Shaping a minibinder against a bacterial cupin

Our target is a protein annotated as a cupin from Janthinobacterium psychrotolerans, and the sequence shown may be only one domain of it. The site is a largely helical surface near its N-terminus, where nonpolar side chains lie among histidines and charged residues.

The target sequence is: MPGWCATVGLLFEEAHMAAAGHEMLLKRLCEVLIVQLLRHALQHQLISSTALPGASDPALGKAMQAMRTHPGGKWSVAELAALCGMSRSRFARQFHAVVGCPPAQYLNSLRIARAGELLRQGKLVQDIALEVGYSNQPAFTRALRAATQLSPRDWLARNGSGLPG

We start from this two-helix binder of 72 residues: SEELKREIIEQIAEIISIGQRIMSILDIIEETSDGEEKEELREELMDTLEELNEALFEYQYLVRKFEEARNQ

Predicted complex (target, then binder):
Amino acid sequence: MPGWCATVGLLFEEAHMAAAGHEMLLKRLCEVLIVQLLRHALQHQLISSTALPGASDPALGKAMQAMRTHPGGKWSVAELAALCGMSRSRFARQFHAVVGCPPAQYLNSLRIARAGELLRQGKLVQDIALEVGYSNQPAFTRALRAATQLSPRDWLARNGSGLPG
Amino acid sequence: SEELKREIIEQIAEIISIGQRIMSILDIIEETSDGEEKEELREELMDTLEELNEALFEYQYLVRKFEEARNQ
């Protein structure tokens, strides 16, 4: 039985109770869950230690954190490599080895996740596109469709349960 | 088997992405003072936790298929 079953149980219990400090505890439990998932994948030889985020180089973790914190930032491979103290080619190779995808693909996934949050808040699609780092609305719409196979309107209709009607 | 391993790596990335969304929602909840907005965010949090749980079941399924193929 994977250890994350208990962690998931605690996540749901804590989220339901809404006790003092529950946001802090939920964040820590999510972090524990991710570590448990990665450890499980390592133990079953599904990934190598070089595929873990930040496992082989703490500087690579810097680039990932920067992208997670500011997905709308103008992140080029050159800029991320510089942040890590690496050449562009070394950064690209090491990022792919550790993360399992190119930096641009990882960044795009973070942008789409943030865009989904903004769509549920009722923000305008053109404003979302610029906020999450796309040059214009058509570029955002293409990226969302590529990732989810849905337009922003259709995505919201399927995933916007938090908005009335 | 190599294709299944690729699917598993993609599923791990999906689960990490969902976890990041949960953390982002929690950050927004901490900064929100309006009770009605907070409740909407808590509902989004619960929906996202269900997504996480479903993604973990899918990961377990893929790993089970991978282990069965490897042992045969």

Every structure and outcome here comes from computation, with no affinity measured. Each variant is compared with its parent, the best design up to that point, and swaps always name binder residues.

We begin with E50→T, on the second helix, where the glutamate rests against the target's F12. Predicted binding is improved, and this variant becomes the parent. The threonine only grazes F12, and a salt bridge from binder E44 to target R120 disappears. The contacts do not explain the gain, though removing a charge beside an aromatic ring may help.

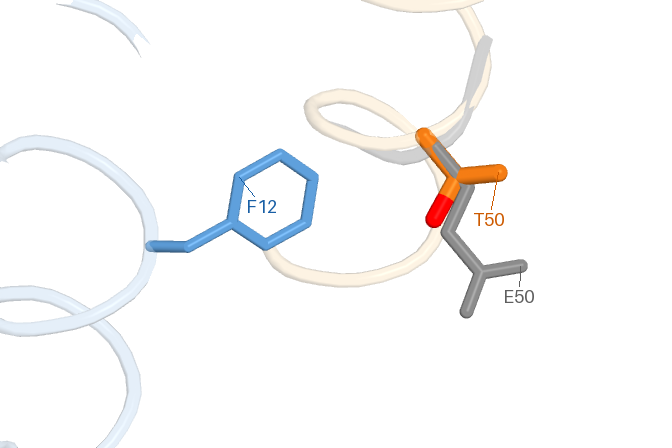
E50→T beside target F12, with the old side chain in gray, the new one in orange and target residues in blue. Dashes in these pictures mark polar contacts in a single prediction; only those that persist from model to model count as bonds in the text.

On the first helix, I29→K replaces an isoleucine that just brushes the target's E23. The swap is predicted to boost binding, so we carry it forward. The lysine forms a salt bridge with E23 and a hydrogen bond to the target's H22. A positive, flexible side chain probably suits this polar patch better than a hydrocarbon does.

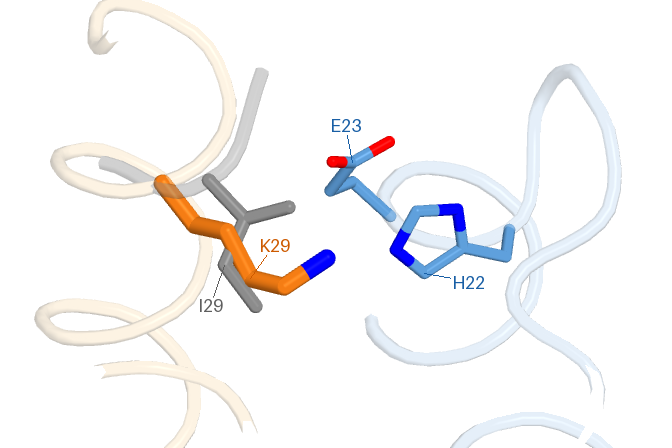
I29→K with target H22 and E23.

L49→K puts a lysine on the second helix, where leucine nestles against the target's L11 and F12. Predicted binding is sharply reduced. The pose shifts, and the lysine lies against target F12, A15 and L26, having left L11. The likely cost is burying a charge among nonpolar groups that cannot replace its surrounding water.

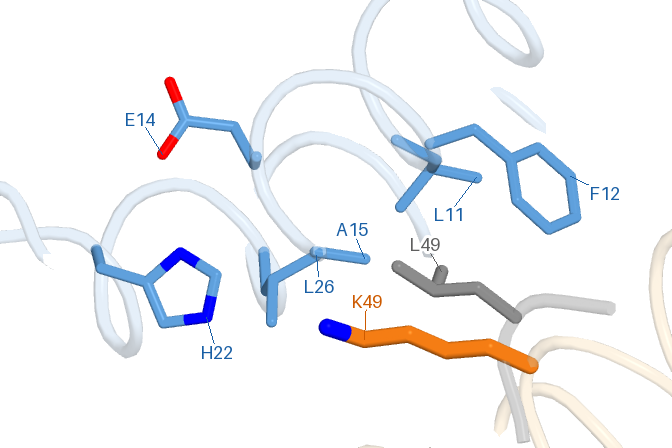
L49→K among target L11, F12, A15 and L26.

Q20→N shortens a first-helix glutamine that has no lasting contact with the target in this parent. The swap is predicted to be neutral, and we keep the parent. Asparagine finds no steady partner either, so we have apparently traded one idle amide for another.

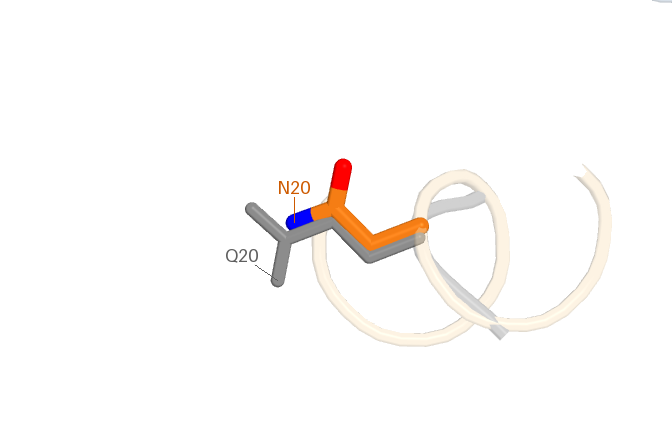
Q20→N, with no target residue near enough to be drawn.

N53→H changes a second-helix asparagine that sits against the target's V8. This variant is predicted to bind worse. Histidine keeps V8 and also reaches target F12, so an added contact need not be a benefit. The ring may be too bulky for this spot.

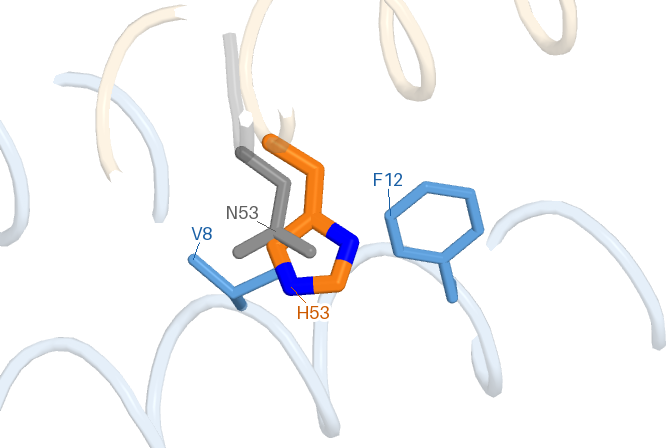
N53→H with target V8 and F12.

Now take E30→H + L45→F. The glutamate forms a salt bridge with target K27 while lying close to the like-charged E23, and the leucine, on the second helix, touches target A15. Together they are predicted to diminish binding. Histidine loses the bridge, phenylalanine adds contact with target L26, and the pose shifts. The lost charge pair or the added bulk could be responsible; we cannot separate them.

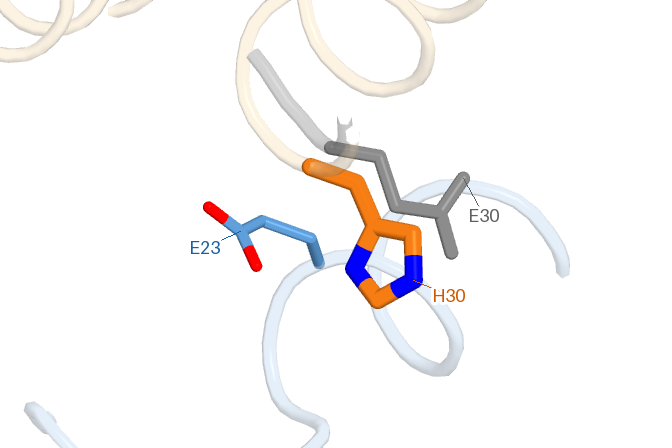
E30→H beside target E23.

I28→R + E37→R introduces an arginine on each helix, at positions with no steady hold on the target. Predicted binding is essentially unchanged, and the pair is set aside. R28 forms a salt bridge with target E117 and R37 stays free, while binder K29 loses its bridge to target E23. That gain and loss may cancel.

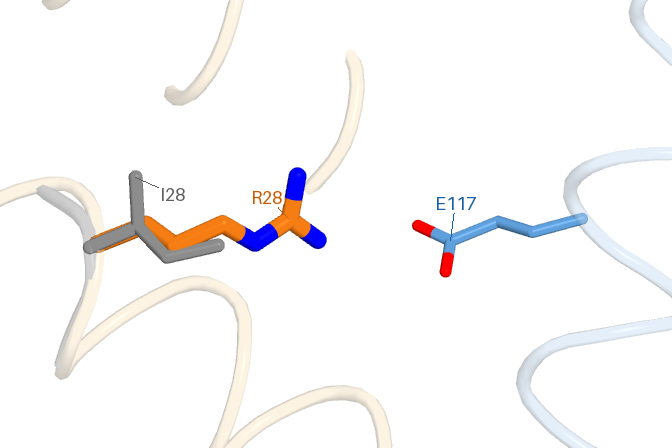
I28→R with target E117.

In I9→V + L26→I, both swaps fall on the first helix. The isoleucine skims target L46, V99 and G100, and the leucine lies against target E23, L26 and K27. The pair is predicted to be deleterious. Valine retains only a faint touch on L46, while the new isoleucine keeps the leucine's partners. Binder K29 and Y59 lose hydrogen bonds to target H22 and the A41 backbone, hinting at a disturbed fit that we cannot assign to either swap.

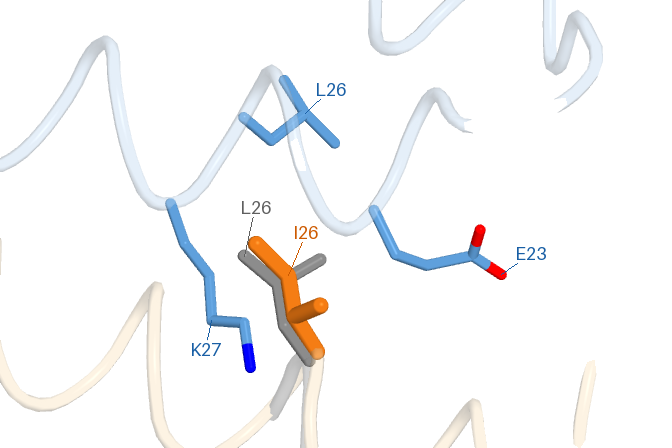
L26→I against target E23, L26 and K27.

L52→F enlarges a second-helix leucine that leans on the target's L33. Predicted binding is reduced. Phenylalanine touches target L11 as well as L33, but binder L45 comes away from target A15. Perhaps the ring props apart surfaces that leucine lets close.

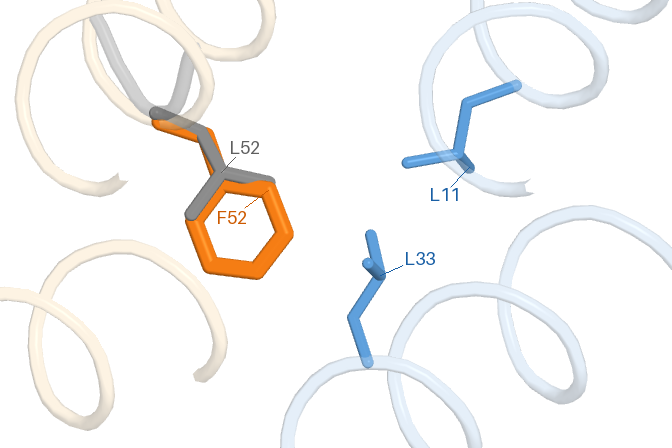
L52→F with target L11 and L33.

I15→V trims a first-helix isoleucine in contact with the target's L37. This is predicted to be harmless, though without benefit, so the parent stays. Valine still reaches L37, which suggests that the missing carbon is dispensable. Elsewhere, binder R21 gains a salt bridge to target E117, with no net reward.

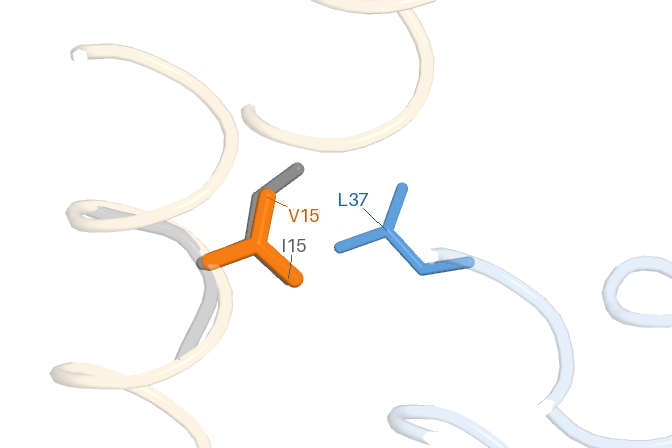
I15→V beside target L37.

V63→I adds a carbon near the end of the second helix, where valine meets the target's H40 and H44. The variant is predicted to bind much worse. Isoleucine keeps H40 but loses H44, and binder Y59 gives up its hydrogen bond to the target's A41 backbone. The space here seems to leave little room beyond a valine.

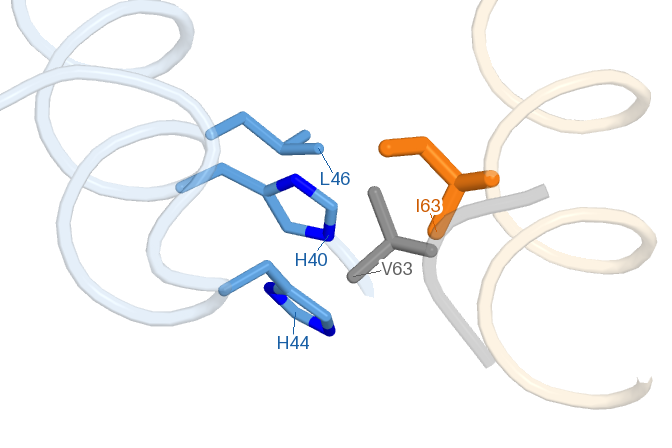
V63→I with target H40, H44 and L46.

I12→L exchanges isomers at a first-helix position that lightly contacts target L37, L38 and A41. The swap is predicted to be strongly deleterious. Leucine still grazes L37 and A41, but the pose shifts, and binder Y59 again loses its bond to A41. Such light contacts hardly explain so large an effect; isoleucine's branching may help seat the helices.

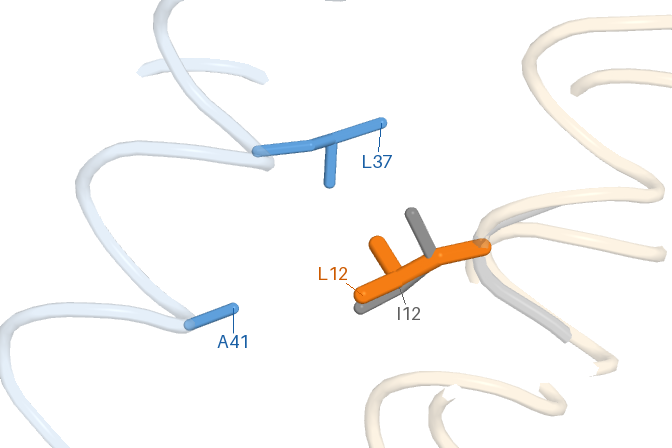
I12→L near target L37 and A41.

K5→R alters the start of the first helix, where lysine lies along the target's L46. Predicted binding stays about the same, and the swap is not kept. Arginine hydrogen-bonds to the backbone of L46, so either long, positive side chain appears to serve.

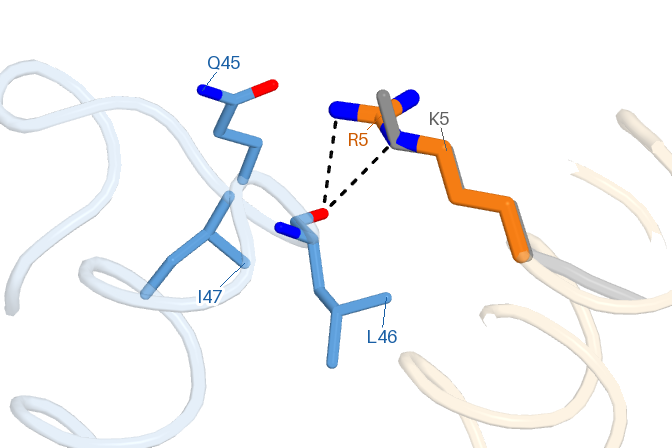
K5→R beside target Q45, L46 and I47.

N53→W returns to the asparagine beside the target's V8. Tryptophan is predicted to diminish binding greatly. Like histidine, it touches target V8 and F12, and this time binder L45 loses target A15. The larger ring carries the larger penalty, consistent with crowding.

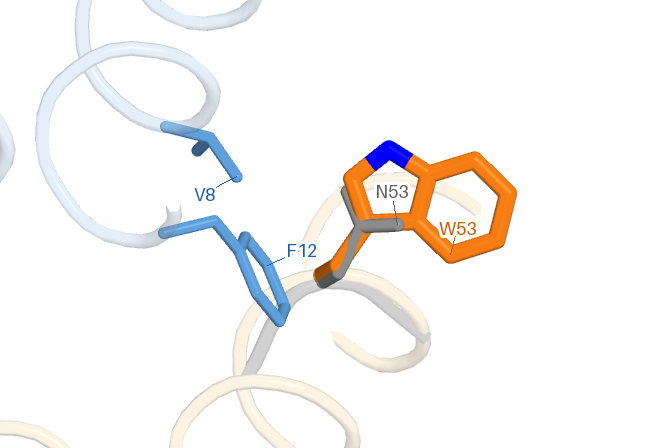
N53→W against target V8 and F12.

I9→L + Y59→K changes both helices. The isoleucine skims target L46, V99 and G100. The tyrosine rests on target W4, L37 and H40, with hydrogen bonds to H40 and the A41 backbone. This combination is predicted to be very harmful. No reliable bound arrangement emerges, so we cannot describe new contacts. Losing such a well-connected tyrosine is the natural suspect, but neither swap is tested alone.

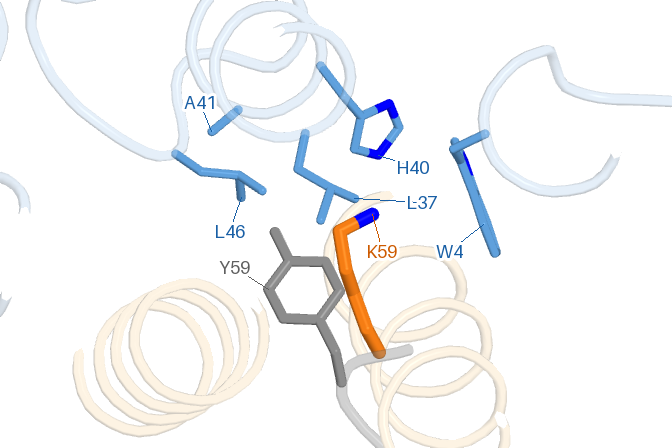
Y59→K with target W4, L37, H40, A41 and L46.

K5→R + D27→R changes the lysine beside target L46 and a first-helix aspartate that forms a salt bridge with target K27. Predicted binding is greatly reduced. R5 hydrogen-bonds to the backbone of target Q45 and L46, while R27 finds no stable partner. Since K5→R alone is predicted to be neutral, D27→R is the probable cause: it removes the bridge and puts a positive charge near a lysine.

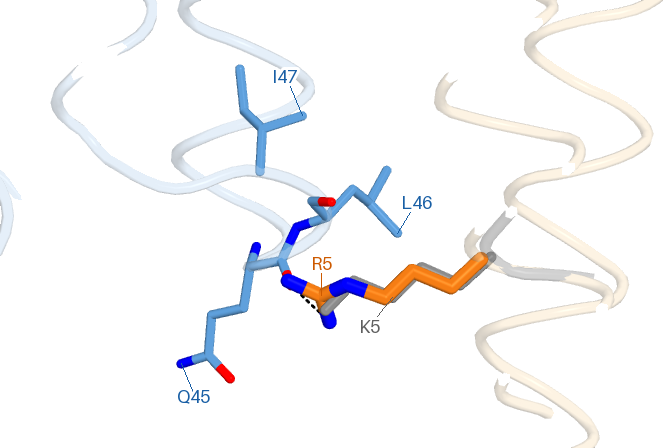
K5→R with target Q45, L46 and I47.

Q20→Y + L26→A replaces the unengaged glutamine and the leucine lying against target E23, L26 and K27. The pair is predicted to be beneficial and becomes the parent. Tyrosine settles against target I34 and G61 and hydrogen-bonds to the backbone of A55 and D57. Alanine keeps E23 and L26, while binder L45 now reaches target L26 too. The tyrosine plausibly spans a gap that the amides cannot, and alanine may ease crowding, but the credit belongs to the pair.

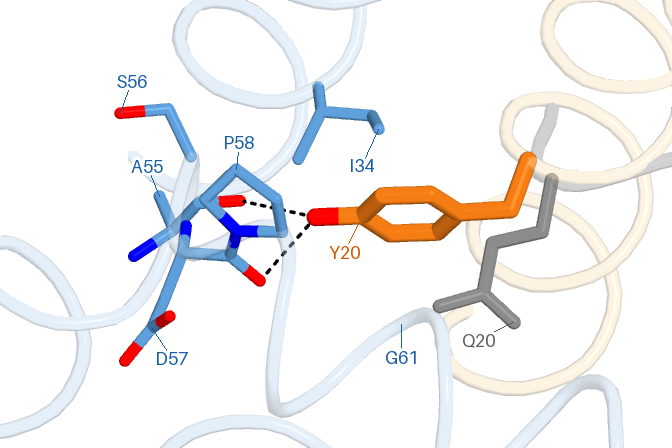
Q20→Y with target I34, A55, D57 and G61.

A13→G + E37→R changes a first-helix alanine that brushes target M64, V99 and Y106, along with the free glutamate on the second helix. The pair is predicted to be neutral, and the parent stands. Neither new residue makes a lasting target contact, suggesting that these side chains contribute little here.

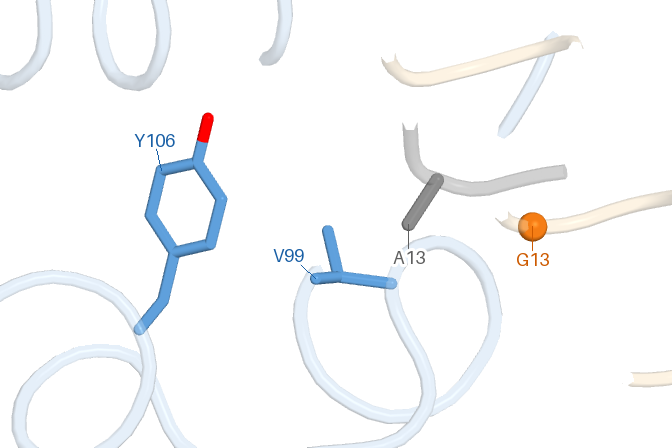
A13→G near target V99 and Y106.

The best design overall carries Q20→Y + L26→A + I29→K + E50→T. It is predicted to bind far better than the starting design, with a confidently modelled interface.

Its sequence is: SEELKREIIEQIAEIISIGYRIMSIADIKEETSDGEEKEELREELMDTLTELNEALFEYQYLVRKFEEARNQ

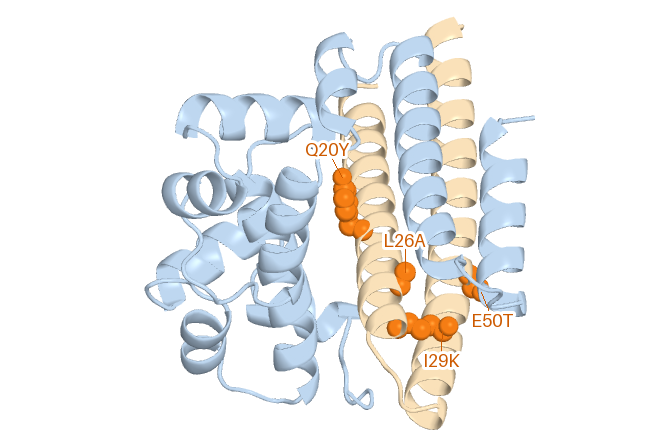
The final complex, with the target in pale blue, the binder in pale orange and side chains that differ from the start as orange spheres.

So what does this target want? The predictions favor a closely fitted nonpolar core, with binder L49 against target L11 and F12, L52 and L56 against L33, and I15 or a valine against L37. They favor retaining isoleucine at binder position 12 and valine at 63, beside the well-connected Y59, whose ring and hydroxyl both engage the target. Near target V8 and F12, they prefer the modest N53 and T50 on the binder.

Around that core, the predictions favor complementary charges: binder D27 facing target K27, and binder K29 facing target E23 and H22. They also favor binder Y20, reaching the target backbone at A55 and D57, together with a small alanine at binder position 26. They argue against a charge at binder position 49, a positive residue at 27 and rings at 52 or 53. Even similar-looking swaps at 12 and 63 are predicted to be costly, and an extra contact is no guarantee of better predicted binding.